Fitting a nanobody to a ribonuclease P protein

How can one surface cover exposed hydrophobic side chains while satisfying the backbone groups and charges around them? That is the problem posed by this site on the ribonuclease P protein component of Phascolarctobacterium faecium, where strands bearing tyrosine, leucine, isoleucine and valine lie among arginines and lysines.

Target sequence: MVYTTGRSVVDSLSVLYVLPLDAEGPKIGFAVGKKIGNAVVRNRVKRMMREVFRHHKSELLTNVQLIWVARKKLAAADLKTYDRVFMRLAKRAALLK

Starting nanobody: QVQLQESGGGSVQPGGSLTLSCAASGYKFDEYLMGWFRQAPGKENEGVAAILVGIRFATYADSVKGRFTISRDNAKDTVYLRMNSLKPEDTAIYYCASGSHSGTSDSDFKYWGQGTQVTVSS

Backbone model:
Amino acid sequence: MVYTTGRSVVDSLSVLYVLPLDAEGPKIGFAVGKKIGNAVVRNRVKRMMREVFRHHKSELLTNVQLIWVARKKLAAADLKTYDRVFMRLAKRAALLK
Amino acid sequence: QVQLQESGGGSVQPGGSLTLSCAASGYKFDEYLMGWFRQAPGKENEGVAAILVGIRFATYADSVKGRFTISRDNAKDTVYLRMNSLKPEDTAIYYCASGSHSGTSDSDFKYWGQGTQVTVSS
Repeated sequence: MVYTTGRSVVDSLSVLYVLPLDAEGPKIGFAVGKKIGNAVVRNRVKRMMREVFRHHKSELLTNVQLIWVARKKLAAADLKTYDRVFMRLAKRAALLK
Repeated sequence: QVQLQESGGGSVQPGGSLTLSCAASGYKFDEYLMGWFRQAPGKENEGVAAILVGIRFATYADSVKGRFTISRDNAKDTVYLRMNSLKPEDTAIYYCASGSHSGTSDSDFKYWGQGTQVTVSS
């Protein structure tokens, strides 16, 4: 399904926003607010999110922008949990090819 | 019930600037996405910019990045789109949109304004 408007999918660990903003291929922003932790923690969360996106990018629909927003509980999670959460939300948002 | 009203549209010459406003009423939001969309004659609706309330995060379509700035007035439920270096291809009806106000469940953008016309011509 190709999105023409915005949508969000949510769980207790994160939020994934889907926007049909003009971009080459799927593009993602990682939103990690100050409530998540100090700069070290926030940078680790962003690294984990980036790795998951890199791993799954080719499975996603194109010509969309994504915003993946961390919630507090995600900060301490391992990479396997980041991966599971992302793919669950992506599937719910109908982003998989 | 959330209601959105755009204003600030008009006609300008190429290279000009305009600032659009989107006034919201009937909502109180903790976390949500507000966006600007546009529809040019004979074309499909396309997203222009979005801002995430609660976390200072904004993103843009590649075609407007560097020229447009989306912002929000924290004291008022108003979102702005400042458009600089306008081009004829920016001519369109501009709409603001918002998703549901629940941060605990999935949502689509359900609330749309009626639109404001922006015309960029020589």

All structures and effects here come from computational prediction, and none has been confirmed by experiment. Numbering runs sequentially along each chain and follows no antibody scheme. Substitutions are always made in the working design, the best nanobody so far, and the residues they touch belong to the target.

What does L52S/F57M do to CDR2, where Leu52 rests against the target's Tyr17 and Val69, and Phe57 against Gly29 and Ile67? It is predicted to diminish binding greatly. No reliable pose emerges, so the likely cause, lost hydrophobic cover over the strands, is only an inference.

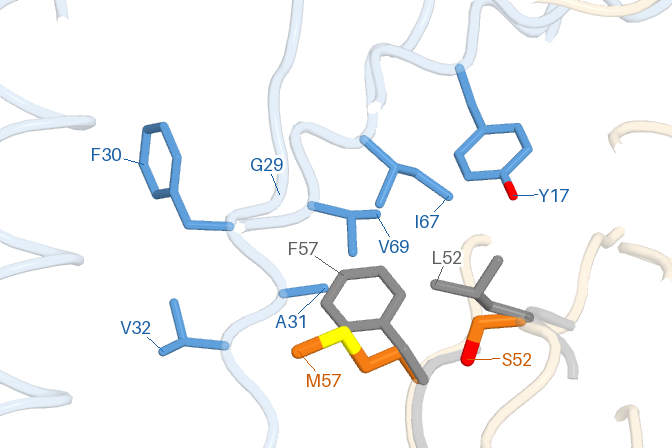
L52S/F57M laid onto the earlier pose near target Tyr17, Ile67 and Val69, with old side chains gray, new ones orange and target residues blue. Each close-up shows one of several predicted models, with close polar atoms joined by dashes; the text counts only contacts that most of the models share.

How does S107E/D108K fare in CDR3, where Ser107 hydrogen-bonds to target Ser8 and Asp108 forms a salt bridge with Arg7? The predicted effect is positive, and both substitutions enter the working design. Glu107 keeps the backbone pairing with Ser8, while Lys108 only grazes the target. Losing a salt bridge hardly explains a gain, which may instead come from the binder's His101 newly engaging Val15 and Tyr17.

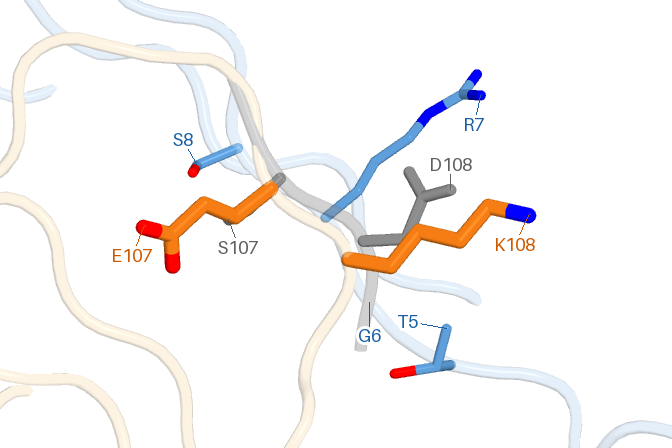
S107E/D108K beside target Thr5, Gly6, Arg7 and Ser8.

What follows from L33D/S100D, given that Leu33 in CDR1 covers target Tyr17 and Leu19, and Ser100 in CDR3 brushes Ser8 and Tyr17? The design ranks far lower and cannot be placed with confidence. Burying carboxylates against a largely nonpolar patch is probably costly, even on a basic protein.

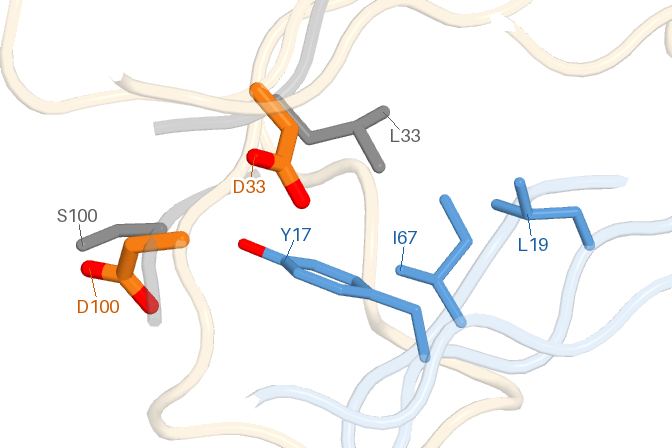
L33D/S100D laid onto the earlier pose near target Tyr17, Leu19 and Ile67.

In CDR3, Gly99 skims target Tyr17, while Phe109 contacts Gly6, Arg7, Tyr17 and Leu19. What happens with G99P/F109I? The design is predicted to bind more weakly. Pro99 adds no contact, Ile109 retains only Gly6, and the binder's His101 lets go of Val15 and Tyr17. Either the missing ring or a stiffened loop could be responsible.

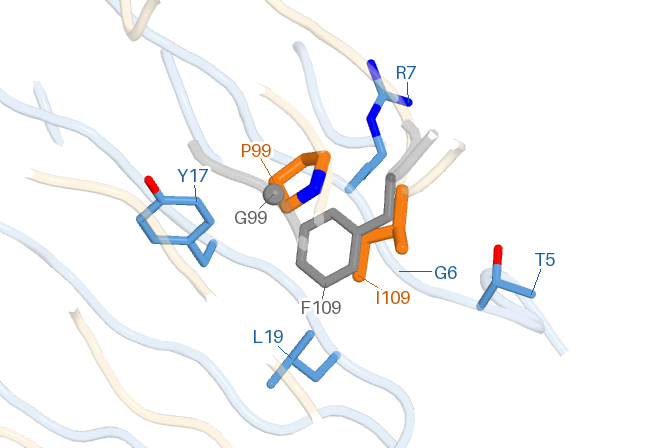
G99P/F109I beside target Gly6, Arg7, Tyr17 and Leu19.

What about G99I/E107G, which replaces the same glycine near target Tyr17 and the glutamate whose backbone pairs with Ser8? It is predicted to boost binding, and both substitutions are carried forward. Ile99 lies against Arg7 and Tyr17, and Gly107 adds a backbone hydrogen bond to Ser8. The binder's Glu31 also gains a salt bridge to Arg71, although some backbone bonds elsewhere disappear. Isoleucine plausibly fills a gap while glycine lets the loop settle, but their contributions cannot be separated.

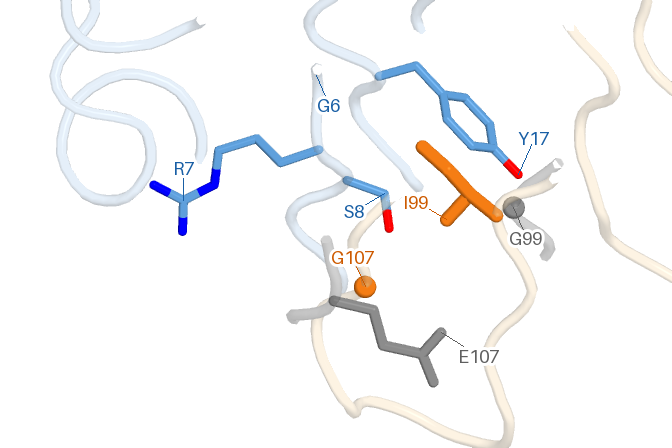
G99I/E107G beside target Arg7, Ser8 and Tyr17.

Where does L33S/T59F rank, when Leu33 covers target Tyr17 and Leu19, and Thr59 in CDR2 hydrogen-bonds to Gln65? It ranks lower than the working design. Phe59 touches a broad patch including Leu19, Leu21 and Ile67, but Ser33 has no lasting contact and the pose shifts. The new packing apparently fails to repay the lost leucine and hydrogen bond.

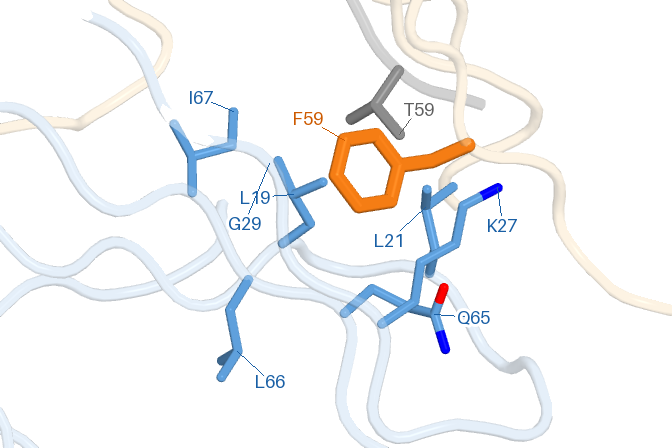
T59F among target Leu19, Leu21, Gln65 and Ile67.

How does CDR3 respond to S105V/G107Y, with Ser105 just reaching target Val10 and Gly107 bonded to Ser8? The predicted effect is strongly negative. Val105 finds no stable partner, and Tyr107 loses the hydrogen bonds to Ser8. A bulky ring may keep the two backbones from meeting.

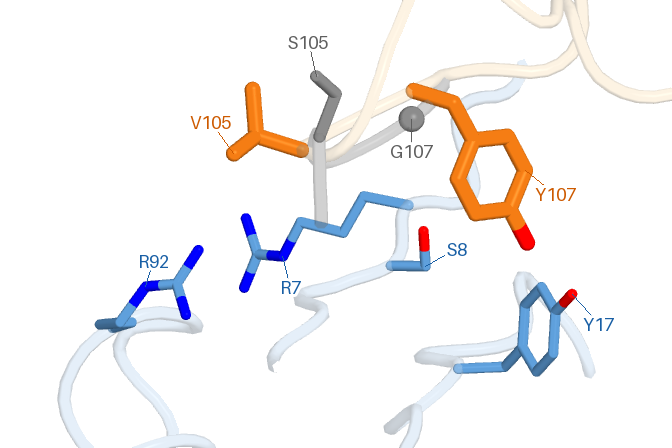
S105V/G107Y near target Arg7, Ser8, Tyr17 and Arg92.

What does L52F/D106N change, given that Leu52 touches target Tyr17 and Val69, and Asp106 in CDR3 forms a salt bridge with Arg92? It is predicted to diminish binding. Asn106 preserves the contacts with Val9 and Val10 but loses the charge pair. Phe52 additionally reaches Ala31 and Ile67, while its binder neighbors Ile55 and Phe57 lose Gly33 and Ala31, respectively. Crowding and the missing charge may both contribute.

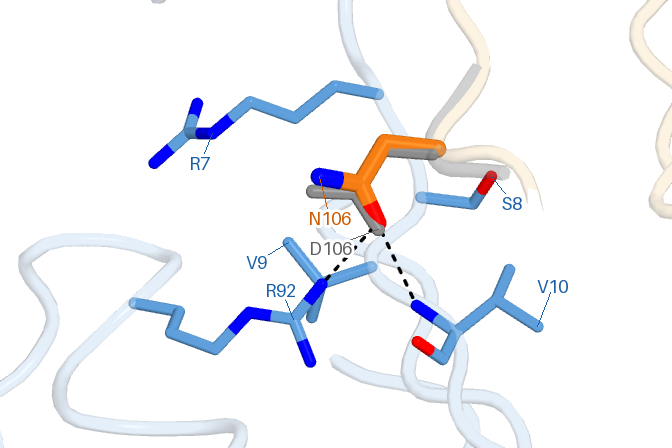
D106N beside target Val9, Val10 and Arg92.

His101 in CDR3 hydrogen-bonds to target Ser8 and lies against Val10, Val15 and Tyr17, while Leu52 spans Tyr17 and Val69. How does L52H/H101Q compare? It is predicted to bind more weakly. His52 holds only Tyr17, and Gln101 keeps Ser8 and Val10 but releases Val15 and Tyr17. Both substitutions appear to thin the packing over the strands.

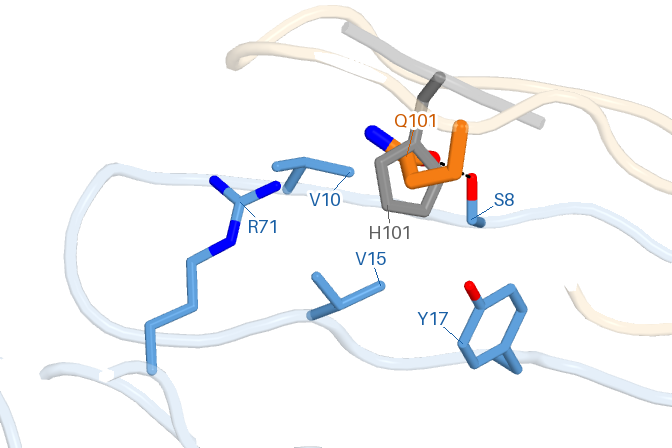
H101Q near target Ser8, Val10, Val15 and Tyr17.

What results from L52I/F57S, which alters the leucine on target Tyr17 and Val69 and the ring over Gly29, Ala31 and Ile67? This design ranks lower. Ile52 trades Val69 for Ile67, and Ser57 scarcely reaches the target. Small target residues such as glycine and alanine leave a flat surface that a ring probably covers better than serine.

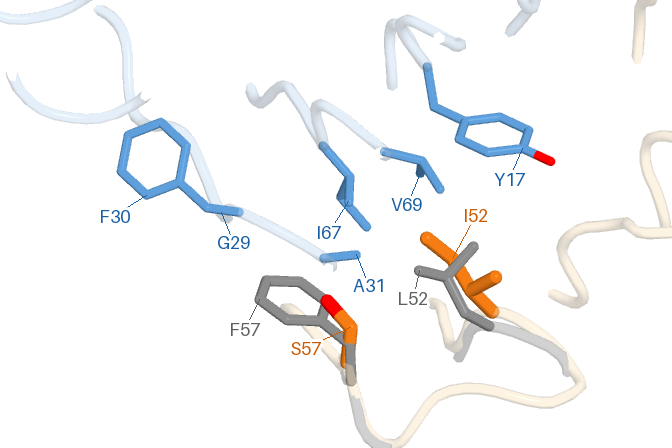
L52I/F57S over target Tyr17, Gly29, Ala31, Ile67 and Val69.

What is the effect of Y32N/T59H, where Tyr32 in CDR1 grazes target Tyr17 and Thr59 bonds to Gln65? The predicted effect is negative. Asn32 remains peripheral, while His59 exchanges the hydrogen bond for contact with Leu19 and Ile67. The binder's Gly47 also loses its backbone bond to Pro20. As with phenylalanine, a ring at position 59 may disturb how the nanobody sits.

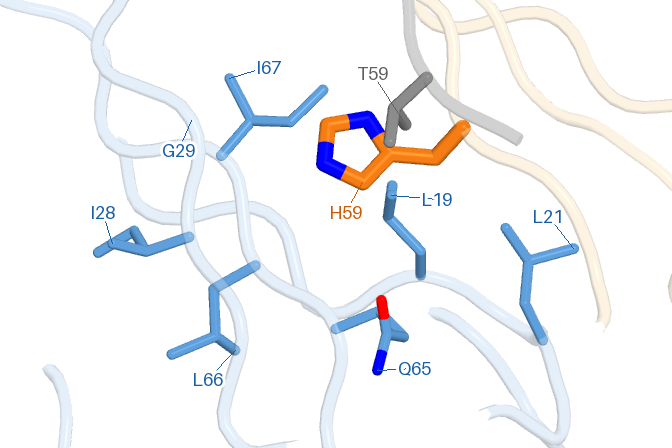
T59H near target Leu19, Leu21, Gln65 and Ile67.

How does L52Y/G103A perform, with Leu52 on target Tyr17 and Val69 and the backbone of Gly103 in CDR3 bonded to Arg71? Weaker binding is predicted. Ala103 keeps that bond. Tyr52 spreads onto Ala31 and Ile67, and the binder's Ile55 and Phe57 lose the same contacts as with Phe52, again suggesting that a large ring here crowds its neighbors.

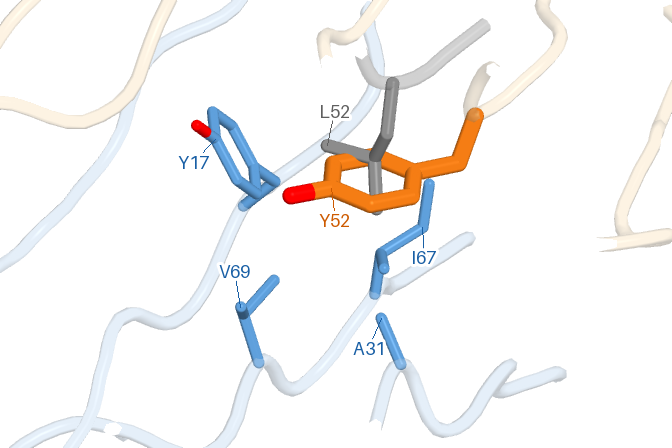
L52Y among target Tyr17, Ala31, Ile67 and Val69.

Ile99 lies against target Arg7 and Tyr17, and Gly107 pairs with Ser8. Where does I99F/G107S land? It ranks lower, although both positions keep their contacts and Phe99 adds Ser8. The losses lie elsewhere, with the binder's Glu31, Leu33 and His101 releasing Arg71, Leu19 and Val10, respectively. Perhaps the extra bulk nudges the loops out of place.

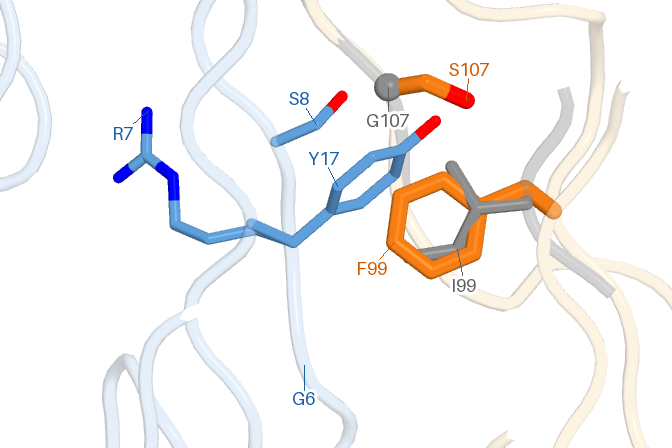
I99F/G107S beside target Arg7, Ser8 and Tyr17.

What comes of K108D/F109Y, given that Lys108 skims target Gly6 and Arg7, and Phe109 rests on Thr5, Gly6 and Leu19? The pair is predicted to diminish binding sharply. Asp108 does not recover its original salt bridge, Tyr109 loses Leu19, and the binder's Glu31 loses Arg71. A hydroxyl may suit the leucine surface poorly, though these modest changes do not fully explain so large a drop.

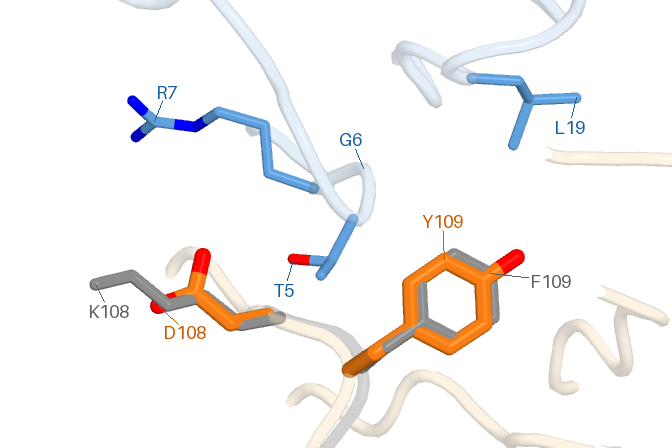
K108D/F109Y beside target Thr5, Gly6, Arg7 and Leu19.

What does S105D/F109T do, replacing the serine near target Val10 and the same ring on Thr5, Gly6 and Leu19? Its predicted effect is negative. Asp105 stays at the margin and Thr109 makes no sustained contact, so threonine is probably too short to stand in for phenylalanine.

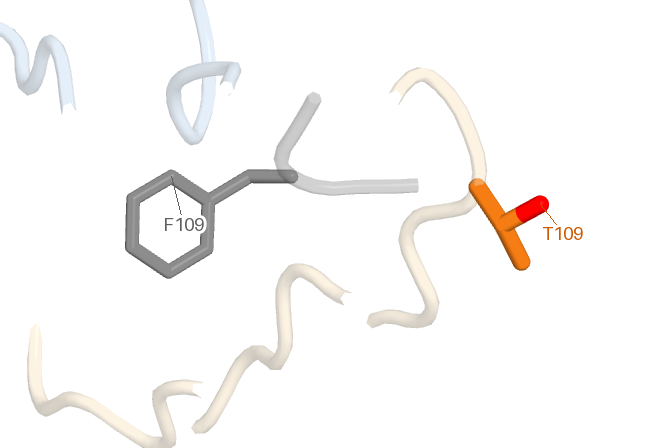
F109T, with the old binder laid onto the new pose and no target residue close enough to draw.

How does A50L/S105R fare, when Ala50 in CDR2 lightly touches target Leu19 and Leu21, and Ser105 brushes Val10? It ranks far lower. Leu50 presses against Leu19, Pro20 and Leu21, and Arg105 remains marginal. Meanwhile the binder's Glu31, Phe57 and Tyr60 lose Arg71, Ala31 and Gln65, respectively. Leucine may act as a wedge, and an added arginine may be unwelcome near this basic surface.

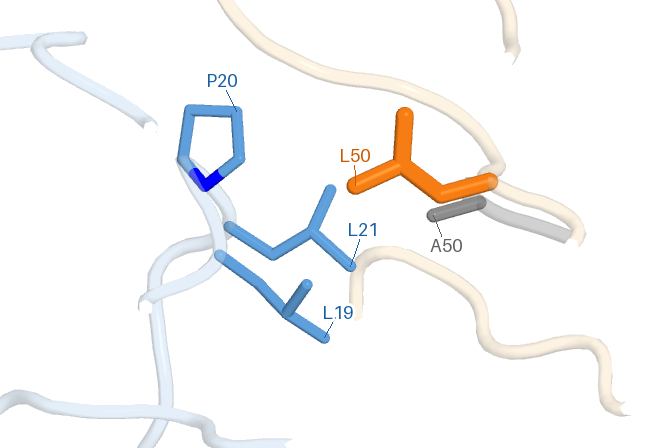
A50L beside target Leu19, Pro20 and Leu21.

What happens when L33F/G107A replaces the leucine on target Tyr17 and Leu19 and the glycine paired with Ser8? The design is predicted to bind much more weakly. Phe33 adds Ile67 and Ala107 keeps the Ser8 bonds, but the binder's His101 comes off Val10 and Tyr17, and its Glu31 loses Arg71. Added volume at either position could be displacing these neighbors.

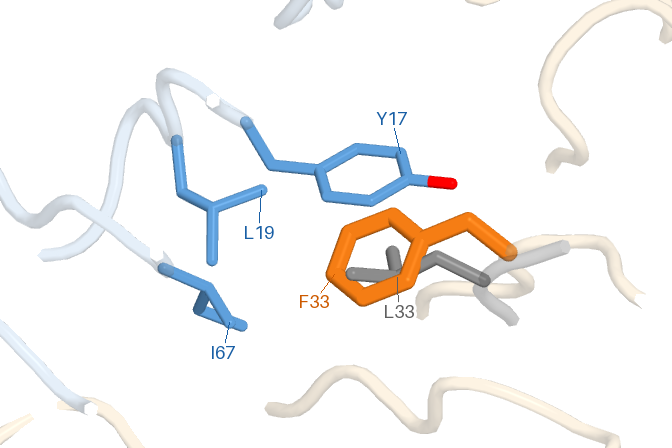
L33F near target Tyr17, Leu19 and Ile67.

Glu31 in CDR1 forms salt bridges with target Lys35 and Arg71, and Ala50 sits close to Leu19 and Leu21. What follows from E31P/A50K? The predicted effect is strongly negative, with no dependable pose to inspect. Proline removes the acidic partner for those bridges, and lysine probably forces a long, charged side chain into a tight nonpolar space.

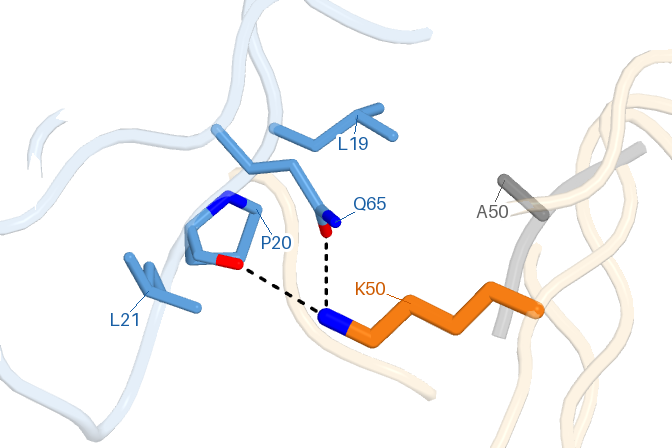
A50K near target Leu19, Pro20, Leu21 and Gln65.

The best design overall carries G99I/S107G/D108K relative to the starting nanobody. It has a confidently modelled interface and is predicted to bind much more tightly than the start.

Final sequence: QVQLQESGGGSVQPGGSLTLSCAASGYKFDEYLMGWFRQAPGKENEGVAAILVGIRFATYADSVKGRFTISRDNAKDTVYLRMNSLKPEDTAIYYCASISHSGTSDGKFKYWGQGTQVTVSS

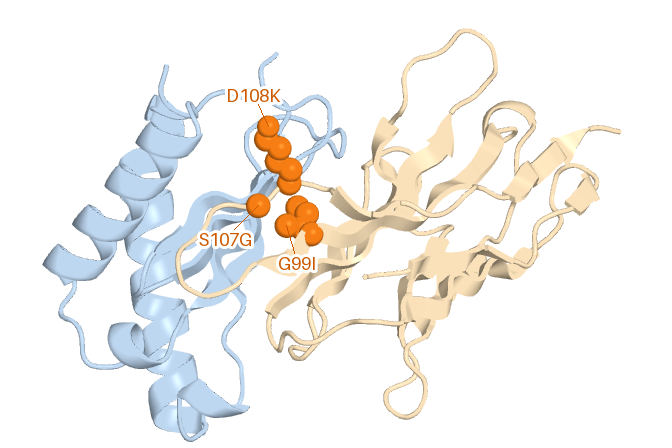
The final complex, with the target pale blue, the binder pale orange and the side chains that differ from the start as orange spheres.

What, then, does this target want? Substitutions come in pairs, so preferences at single positions remain inferences. Over the strands around target Tyr17, Leu19, Ile67 and Val69, the predictions favor closely fitted hydrophobic side chains on the binder: leucine at 33 and 52, isoleucine at 99, and phenylalanine at 57 and 109. Histidine at 101 combines packing with a hydrogen bond, and glycine is favored at 107, where the backbone pairs with target Ser8.

Around that center, the predictions favor well-placed polar partners: binder Glu31 for target Lys35 and Arg71, Asp106 for Arg92, and Thr59 for Gln65. Acidity is not favored everywhere, since the best design has lysine at the lightly engaged position 108. The changes to avoid are charges facing the hydrophobic patch, smaller or more polar replacements for the residues covering it, and extra bulk at binder positions 33, 50, 52, 59 and 107. A larger side chain often gains contacts of its own while its neighbors lose theirs, and the predictions favor keeping the whole interface seated.